# Nanobody mutations at the interface with HigA

The target was the killer suppression protein HigA from Microcystis: MDIVFKEKKFENECNSQRSLKKQYGEKMAKKIRQRLDDLKAVIVLEEMRSLPGRCHELLYNRAGQLSLDLVHPLRLIFEPANIPIPQKADGGIDWKKVTAVVIIGIDDTHD

The starting nanobody, numbered sequentially along its chain, was: QVQLVESGGGSVQAGGSLRLSCAASGSSLSDYWMAWFRQAPGKGREGVAVILTKTYYGDAVKGRFTISQDNAKNTLYLQMNSLKPEDTAMYYCAAATEVRTPAVDRFRRAADYWGQGTQVTVSS

Computed backbone of the complex, before any changes:
């Protein structure tokens, strides 16, 4: 898919393996790279369902965002970036039509 | 804050080439998403090109224009080839701290900083 980063600073961190390892550690740096590579490689968001990381939609105050597992308890947070955002008849995200995402950042969605 | 100053505009015959520069000061361009816009007389600002994670172009300029960025010189460039009279416009450099989509048109609303512009005039 097409990927954009919300913030240029976070893209710069992700493009520097040394910076990413220093900030998050080696395990996190490897997970972040793998999740981003998977997002780049798939044609549509639906394909993420068959890949590791439990890709799923977030609820409540994060409705419209999606999560991929990193090193517990951290998650990679992203959103659909298509204009308009593809929706099913019931108003949910139509994953089969999402071809672009925006990377929001890393967050702890537990506790 | 970043200040943006465009240069390299001028008059050229159709089929010619120009290279625009946007010099930044006060901050590093590496901290911003960068774009070129243009405005023809009596029209709104039109997206020309944006450097996000990938480079995106407006349909009218695809294959003819190339956006590039030199962080060491703190300068954004627009190489303009095969120029047409309809490319006549004021060209603006723009910078944003945040973006939400890979769309050139949506960058206009996201842009936090604008240059004063440089005029490009293409005669037939």
């Amino acid at each position: 898919m097409d990927i954009v980063f919300k913030e240029k600073k976070f893209e710069n961190e992700c493009n520097s393996q040394r910076s990413l390892k220093k900030q998050y550690g080696e395990k996190m740096a490897k997970k972040i790279r793998q999740r981003l590579d998977d997002l780049k490689a798939v044609i549509v968001l639906e394909e993420m369902r068959s890949l590791p990381g439990r890709c799923h939609e977030l609820l409540y105050n994060r409705a419209g965002q999606l999560s991929l597992d990193l090193v517990h308890p951290l998650r990679l947070i992203f959103e659909p970036a298509n204009i308009p955002i593809p929706q099913k008849a019931d108003g949910g995200i139509d994953w089969k039509k999402v071809t672009a995402v925006v990377i929001i950042g890393i967050d702890d969605t537990h506790d | 804050q970043v200040q943006l100053v465009e240069s390299g505009g001028g008059s050229v015959q159709a089929g010619g080439s120009l290279r625009l520069s946007c010099a930044a000061s006060g901050s590093s361009l590496s901290d911003y998403w960068m774009a070129w816009f243009r405005q023809a007389p009596g029209k709104g600002r039109e997206g020309v090109a944006v450097i996000l994670t990938k480079t995106y172009y407006g349909d009218a300029v695809k294959g003819r224009f190339t956006i590039s960025q030199d962080n060491a010189k703190n300068t954004l460039y627009l190489q303009m080839n095969s120029l047409k009279p309809e490319d006549t416009a004021m060209y603006y450099c723009a910078a944003a701290t945040e973006v939400r989509t890979p769309a050139v048109d949506r960058f206009r609303r996201a842009a936090d900083y604008w240059g004063q512009g440089t005029q490009v005039t293409v005669s037939s």

Every structure and binding outcome described here was computed, and none was measured.

## CDR3 near target K6 and E79

The first mutant combined E98D and R100K in CDR3, and its computed binding went down relative to the starting baseline. D98 kept the salt bridge that E98 had made with target K6. R100 had packed against that lysine and formed a salt bridge with target E79, whereas K100 only grazed E79. Despite new contacts elsewhere, the lost arginine interactions were a plausible cause, although the mutations were not tested separately.

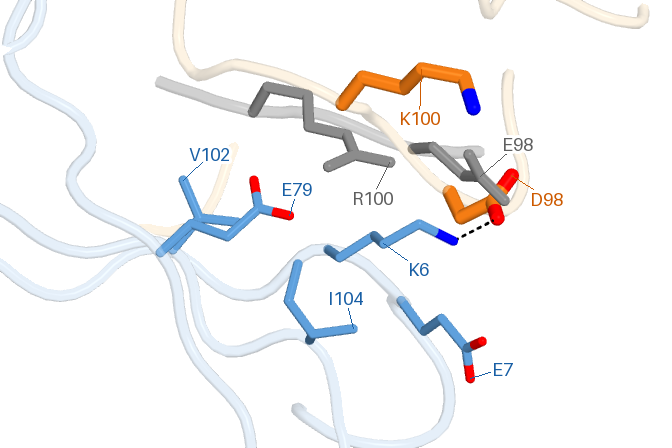
R100K and E98D are shown near target K6, E7 and E79, with old side chains in gray, new ones in orange and target residues in blue. Dashes in these pictures mark polar contacts in a single prediction; some don't hold up in repeat predictions, and the text doesn't count them.

P102I, also in CDR3, was predicted to be neutral, so proline stayed. It had rested against target A100, and isoleucine reached target V4 as well. Both side chains suited this nonpolar patch, but the extra contact brought no evident advantage.

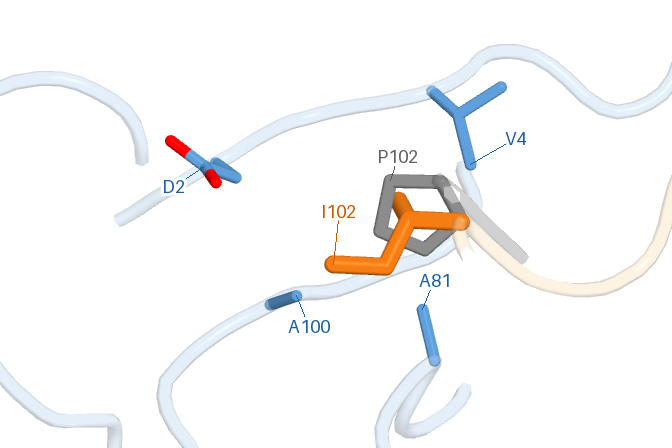
P102I is shown with target D2, V4, A81 and A100.

Pairing Y56Q in CDR2 with R100W gave lower predicted affinity. Y56 had only brushed target D2, and glutamine made no lasting contact. W100 still packed on target K6 but, being uncharged, could not form the salt bridge to target E79. Binder L52 also lost its packing on target V4. The missing bridge was again a suspect, though neither mutation was isolated.

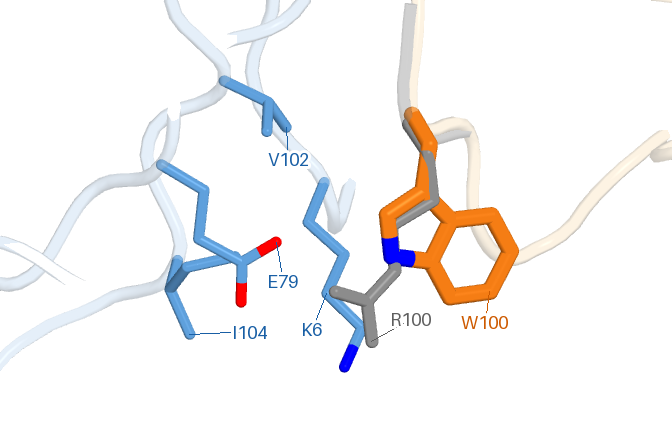
R100W is shown with target K6, E79, V102 and I104.

## CDR1 and CDR2 along the target's N-terminal strand and helix

The T53L and R100K mutant ranked lower than the baseline. In CDR2, T53 had hydrogen-bonded to the backbone of target I3 and to target E11. Leucine, which has no hydroxyl, replaced those bonds with packing against target I3, F5 and E11. K100 again failed to bridge to target E79, so either loss of polar contacts could have mattered.

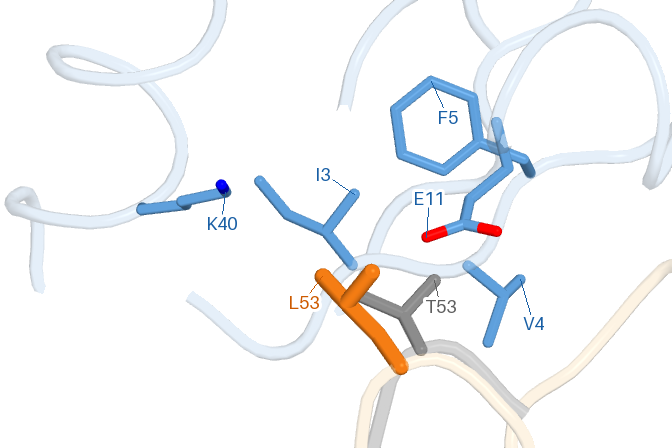
T53L is shown with target I3, V4, F5, E11 and K40.

With S30E in CDR1, computed binding held about level, and serine was retained. Both residues hydrogen-bonded to target N12 through their backbone, which probably explained why swapping the side chain made so little difference.

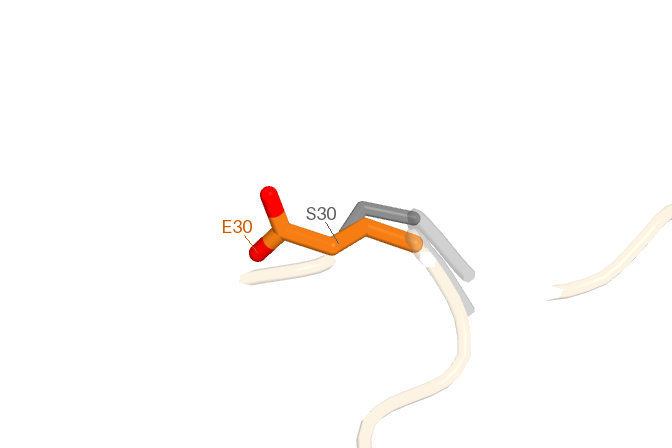
S30E is shown with no target residue close enough to be drawn.

Y56R was predicted to be beneficial and became the new baseline. Where tyrosine had scarcely reached target D2, arginine formed a salt bridge with it. Binder K54 gave up its own bridge to D2, so the aspartate had changed partners. Arginine's broad guanidinium group, able to donate several hydrogen bonds, may have been the better match for that carboxylate.

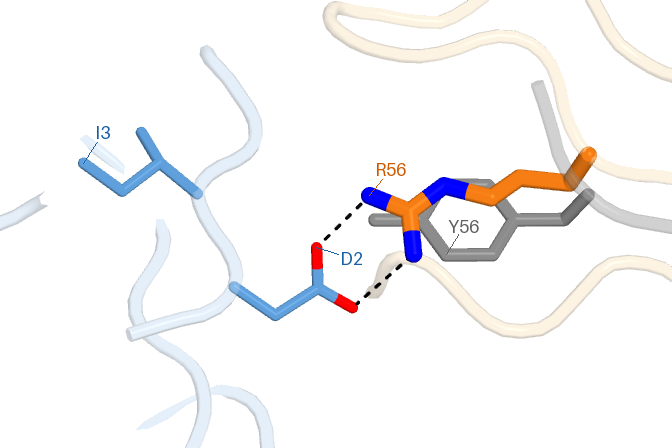
Y56R is shown with target D2 and I3.

Computed binding fell sharply when S30F was combined with V99D in CDR3. S30 had bonded to target N12, and V99 had made a backbone-to-backbone hydrogen bond with target K6. The mutant could not be placed reliably on the target, leaving no new contacts to interpret. A charge beside target V4 or a bulky ring at binder position 30 might have been responsible.

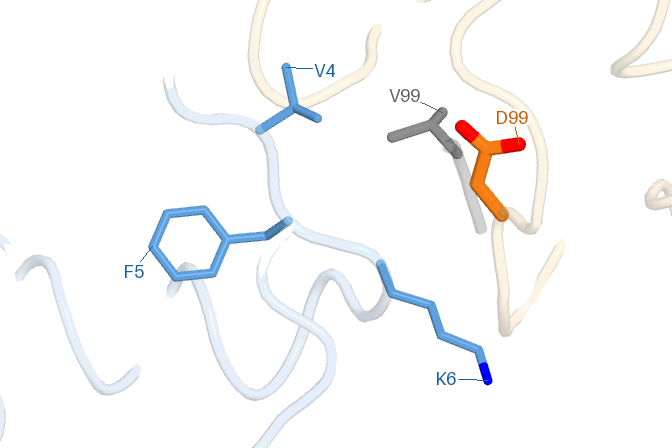
V99D is shown with target V4, F5 and K6.

## The loops around target K6 to K8 and D2

L29I in CDR1 together with T97K in CDR3 ranked higher, and both were carried into the baseline. Neither leucine nor isoleucine at position 29 held a steady target contact, and K97, like T97, only skimmed target K6, E7 and K8. Binder T53 gained packing against target E11, but the contacts did not clearly explain the result or show which mutation helped.

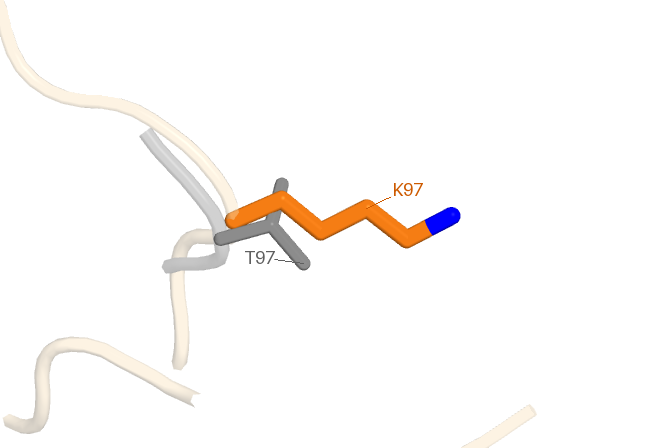
T97K is shown with no target residue close enough to be drawn.

Predicted affinity was lower for R56Y with R100S. Tyrosine lost the salt bridge to target D2, which returned to binder K54. The short S100 neither packed on target K6 nor bridged to target E79. Packing by binder L52, T53 and P102 also diminished. With both arginines removed at once, their contributions could not be separated.

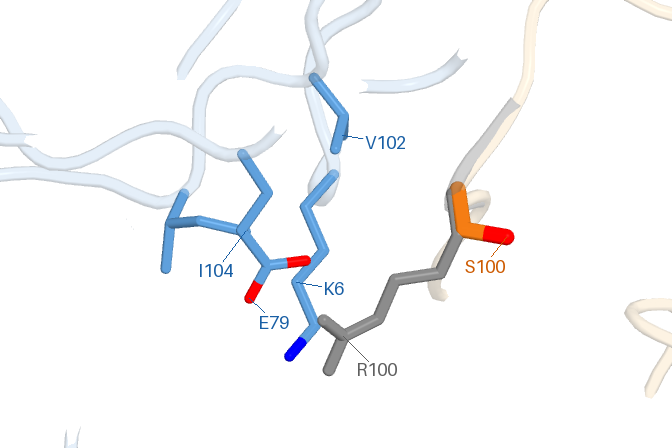
R100S is shown with target K6, E79, V102 and I104.

Y32S in CDR1 ranked about the same as the baseline and was not kept. Tyrosine and serine each made only glancing contact with target K8, suggesting that the ring contributed little to the interface. A new hydrogen bond from binder D31 to target N12 did not shift the outcome.

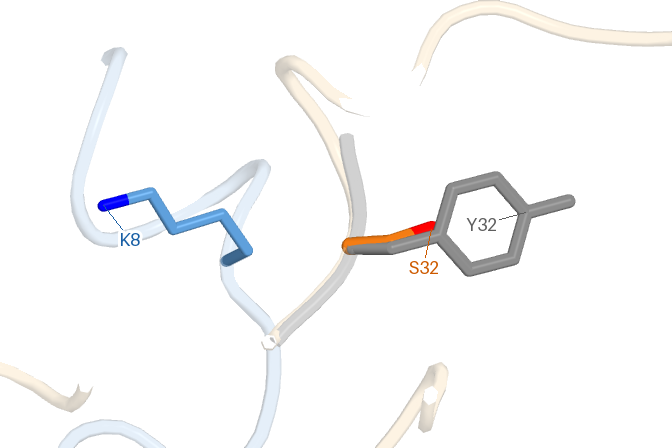
Y32S is shown with target K8.

With W33Y in CDR1, computed binding went up, and this mutant became the baseline. Tryptophan had packed on target F5, E7, K8 and E11 and hydrogen-bonded to the backbone of target K6. Tyrosine kept the packing on E7, K8 and E11 but bonded to the backbone of F5 instead.

The surrounding contacts shifted too. Binder K97 gained a backbone-to-backbone bond with target K8, V99 packed on target V4, and E98 packed on target E7 while losing its salt bridge to K6. Binder L52 and T53 lost some packing. The smaller ring may have let CDR3 settle more closely along the target.

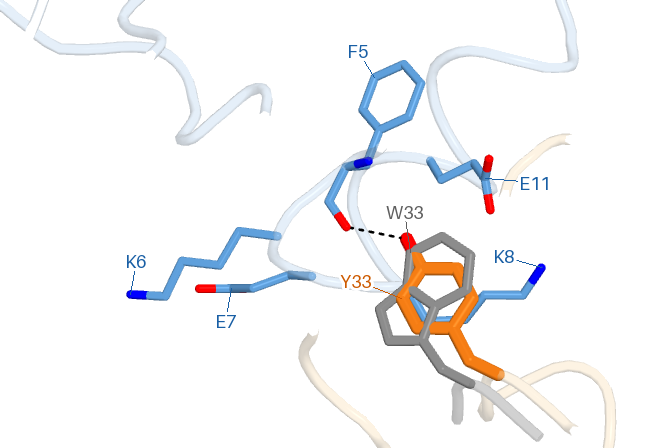
W33Y is shown with target F5, K6, E7, K8 and E11.

On its own, the reversion R56Y was predicted to be deleterious. The salt bridge to target D2 gave way to a faint touch, and binder P102 lost its packing on D2. Binder K54 resumed its bridge, L52 regained target V4, and Y33 bonded to target E11, but these did not compensate. This supported the inference that arginine at 56 served D2 better than lysine at 54.

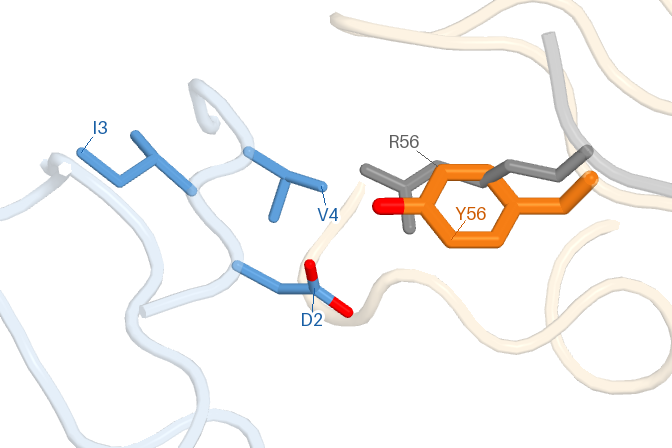
R56Y is shown with target D2, I3 and V4.

The Y33L and R56I mutant ranked far lower and yielded no trustworthy binding pose. Leucine lacked the ring and hydroxyl that Y33 had presented to target F5 through E11, and isoleucine could not form a salt bridge with target D2. Removing both interactions probably undermined the modelled interface, though the share of each was unknown.

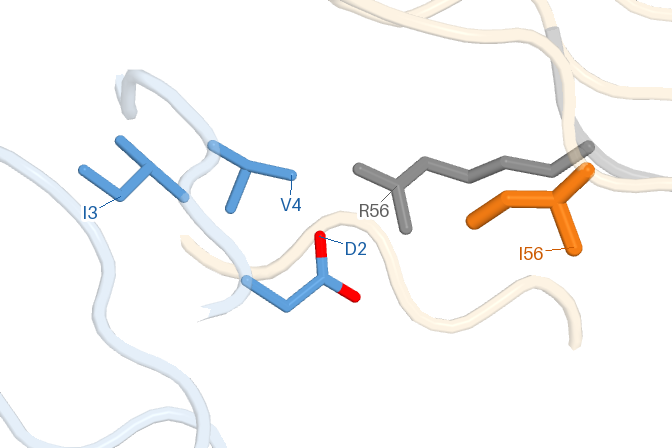
R56I is shown with target D2, I3 and V4, with the mutant laid onto the baseline's pose.

## CDR3 and CDR1 beside target I83 and K8

Predicted affinity was essentially unchanged by A103I in CDR3, and alanine remained. Isoleucine packed against target I83, which alanine had hardly reached, and binder L52 regained contact with target V4. Binder T101 and R106 had covered I83 from the start, so more nonpolar contact there may have been redundant.

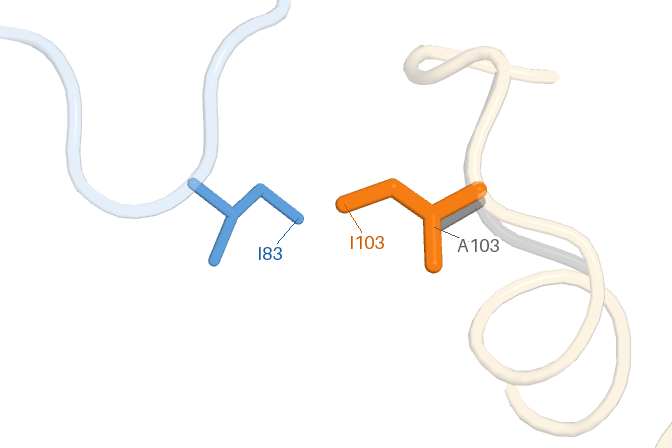
A103I is shown with target I83.

Y32G with E98D was predicted to be strongly deleterious. Y32 had lightly touched target K8, and E98 had packed on target K6 and E7, but the mutant had no dependable pose for comparison. Since serine had been tolerated at 32, losing the ring seemed an insufficient explanation. Glycine may have loosened CDR1, or the shorter aspartate may have fitted poorly beside the like-charged target E7.

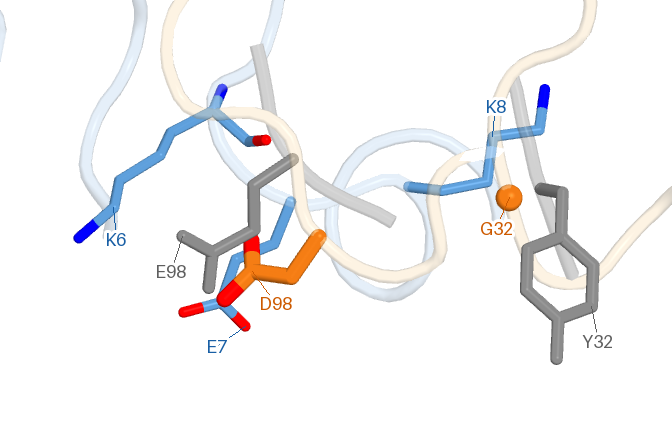
E98D and Y32G are shown with target K6, E7 and K8, with the mutant laid onto the baseline's pose.

For Y32L with Y33K, computed binding dropped steeply, and no confident complex emerged. Y32 had been marginal, whereas Y33 had bonded to the backbone of target F5 and packed on target E7, K8 and E11. Replacing that ring with a flexible, positive side chain near target K6 and K8 was the likelier cause, although Y32L was never tested alone.

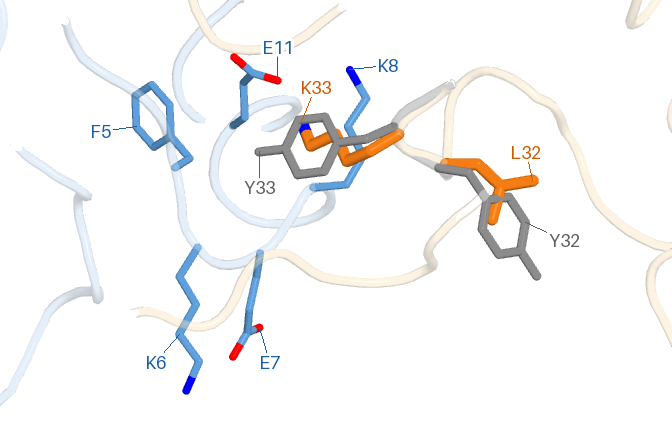
Y33K and Y32L are shown with target F5, K6, E7, K8 and E11, with the mutant laid onto the baseline's pose.

## The interface as a whole

The best design carried L29I, W33Y, Y56R and T97K, had a confidently predicted interface and ranked far higher than the start: QVQLVESGGGSVQAGGSLRLSCAASGSSISDYYMAWFRQAPGKGREGVAVILTKTRYGDAVKGRFTISQDNAKNTLYLQMNSLKPEDTAMYYCAAAKEVRTPAVDRFRRAADYWGQGTQVTVSS

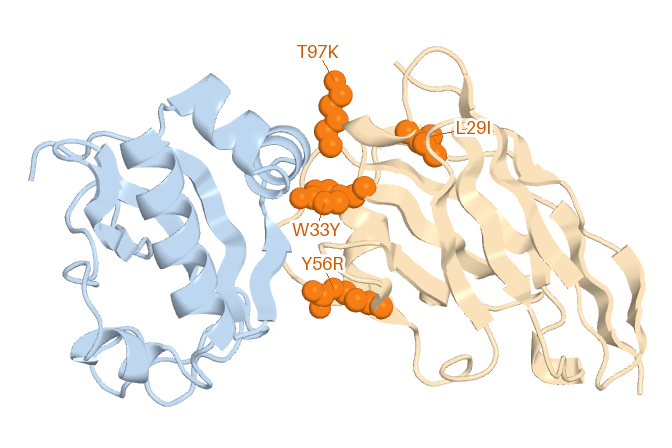
The final complex is shown with the target in pale blue, the binder in pale orange and the side chains that differ from the start as orange spheres.

The predictions favored a binder that followed the target's N-terminal strand and adjoining loop with backbone hydrogen bonds. Binder T53, Y33, V99 and K97 bonded to the backbone of target I3, F5, K6 and K8, respectively. The clearest side-chain preferences, each shown by a single mutation, were tyrosine over tryptophan at binder position 33 and arginine over tyrosine at 56, opposite target D2.

Evidence from paired mutations also favored keeping R100 for target E79 and K6, a small hydroxyl-bearing residue at 53 for target I3 and E11, glutamate at 98 and nonpolar valine at 99. Extra hydrophobic bulk at 102 or 103 offered no predicted gain, while position 30 tolerated glutamate and position 32 tolerated serine. Above all, the predictions argued against giving up the aromatic ring at 33 or the arginines facing target D2 and E79.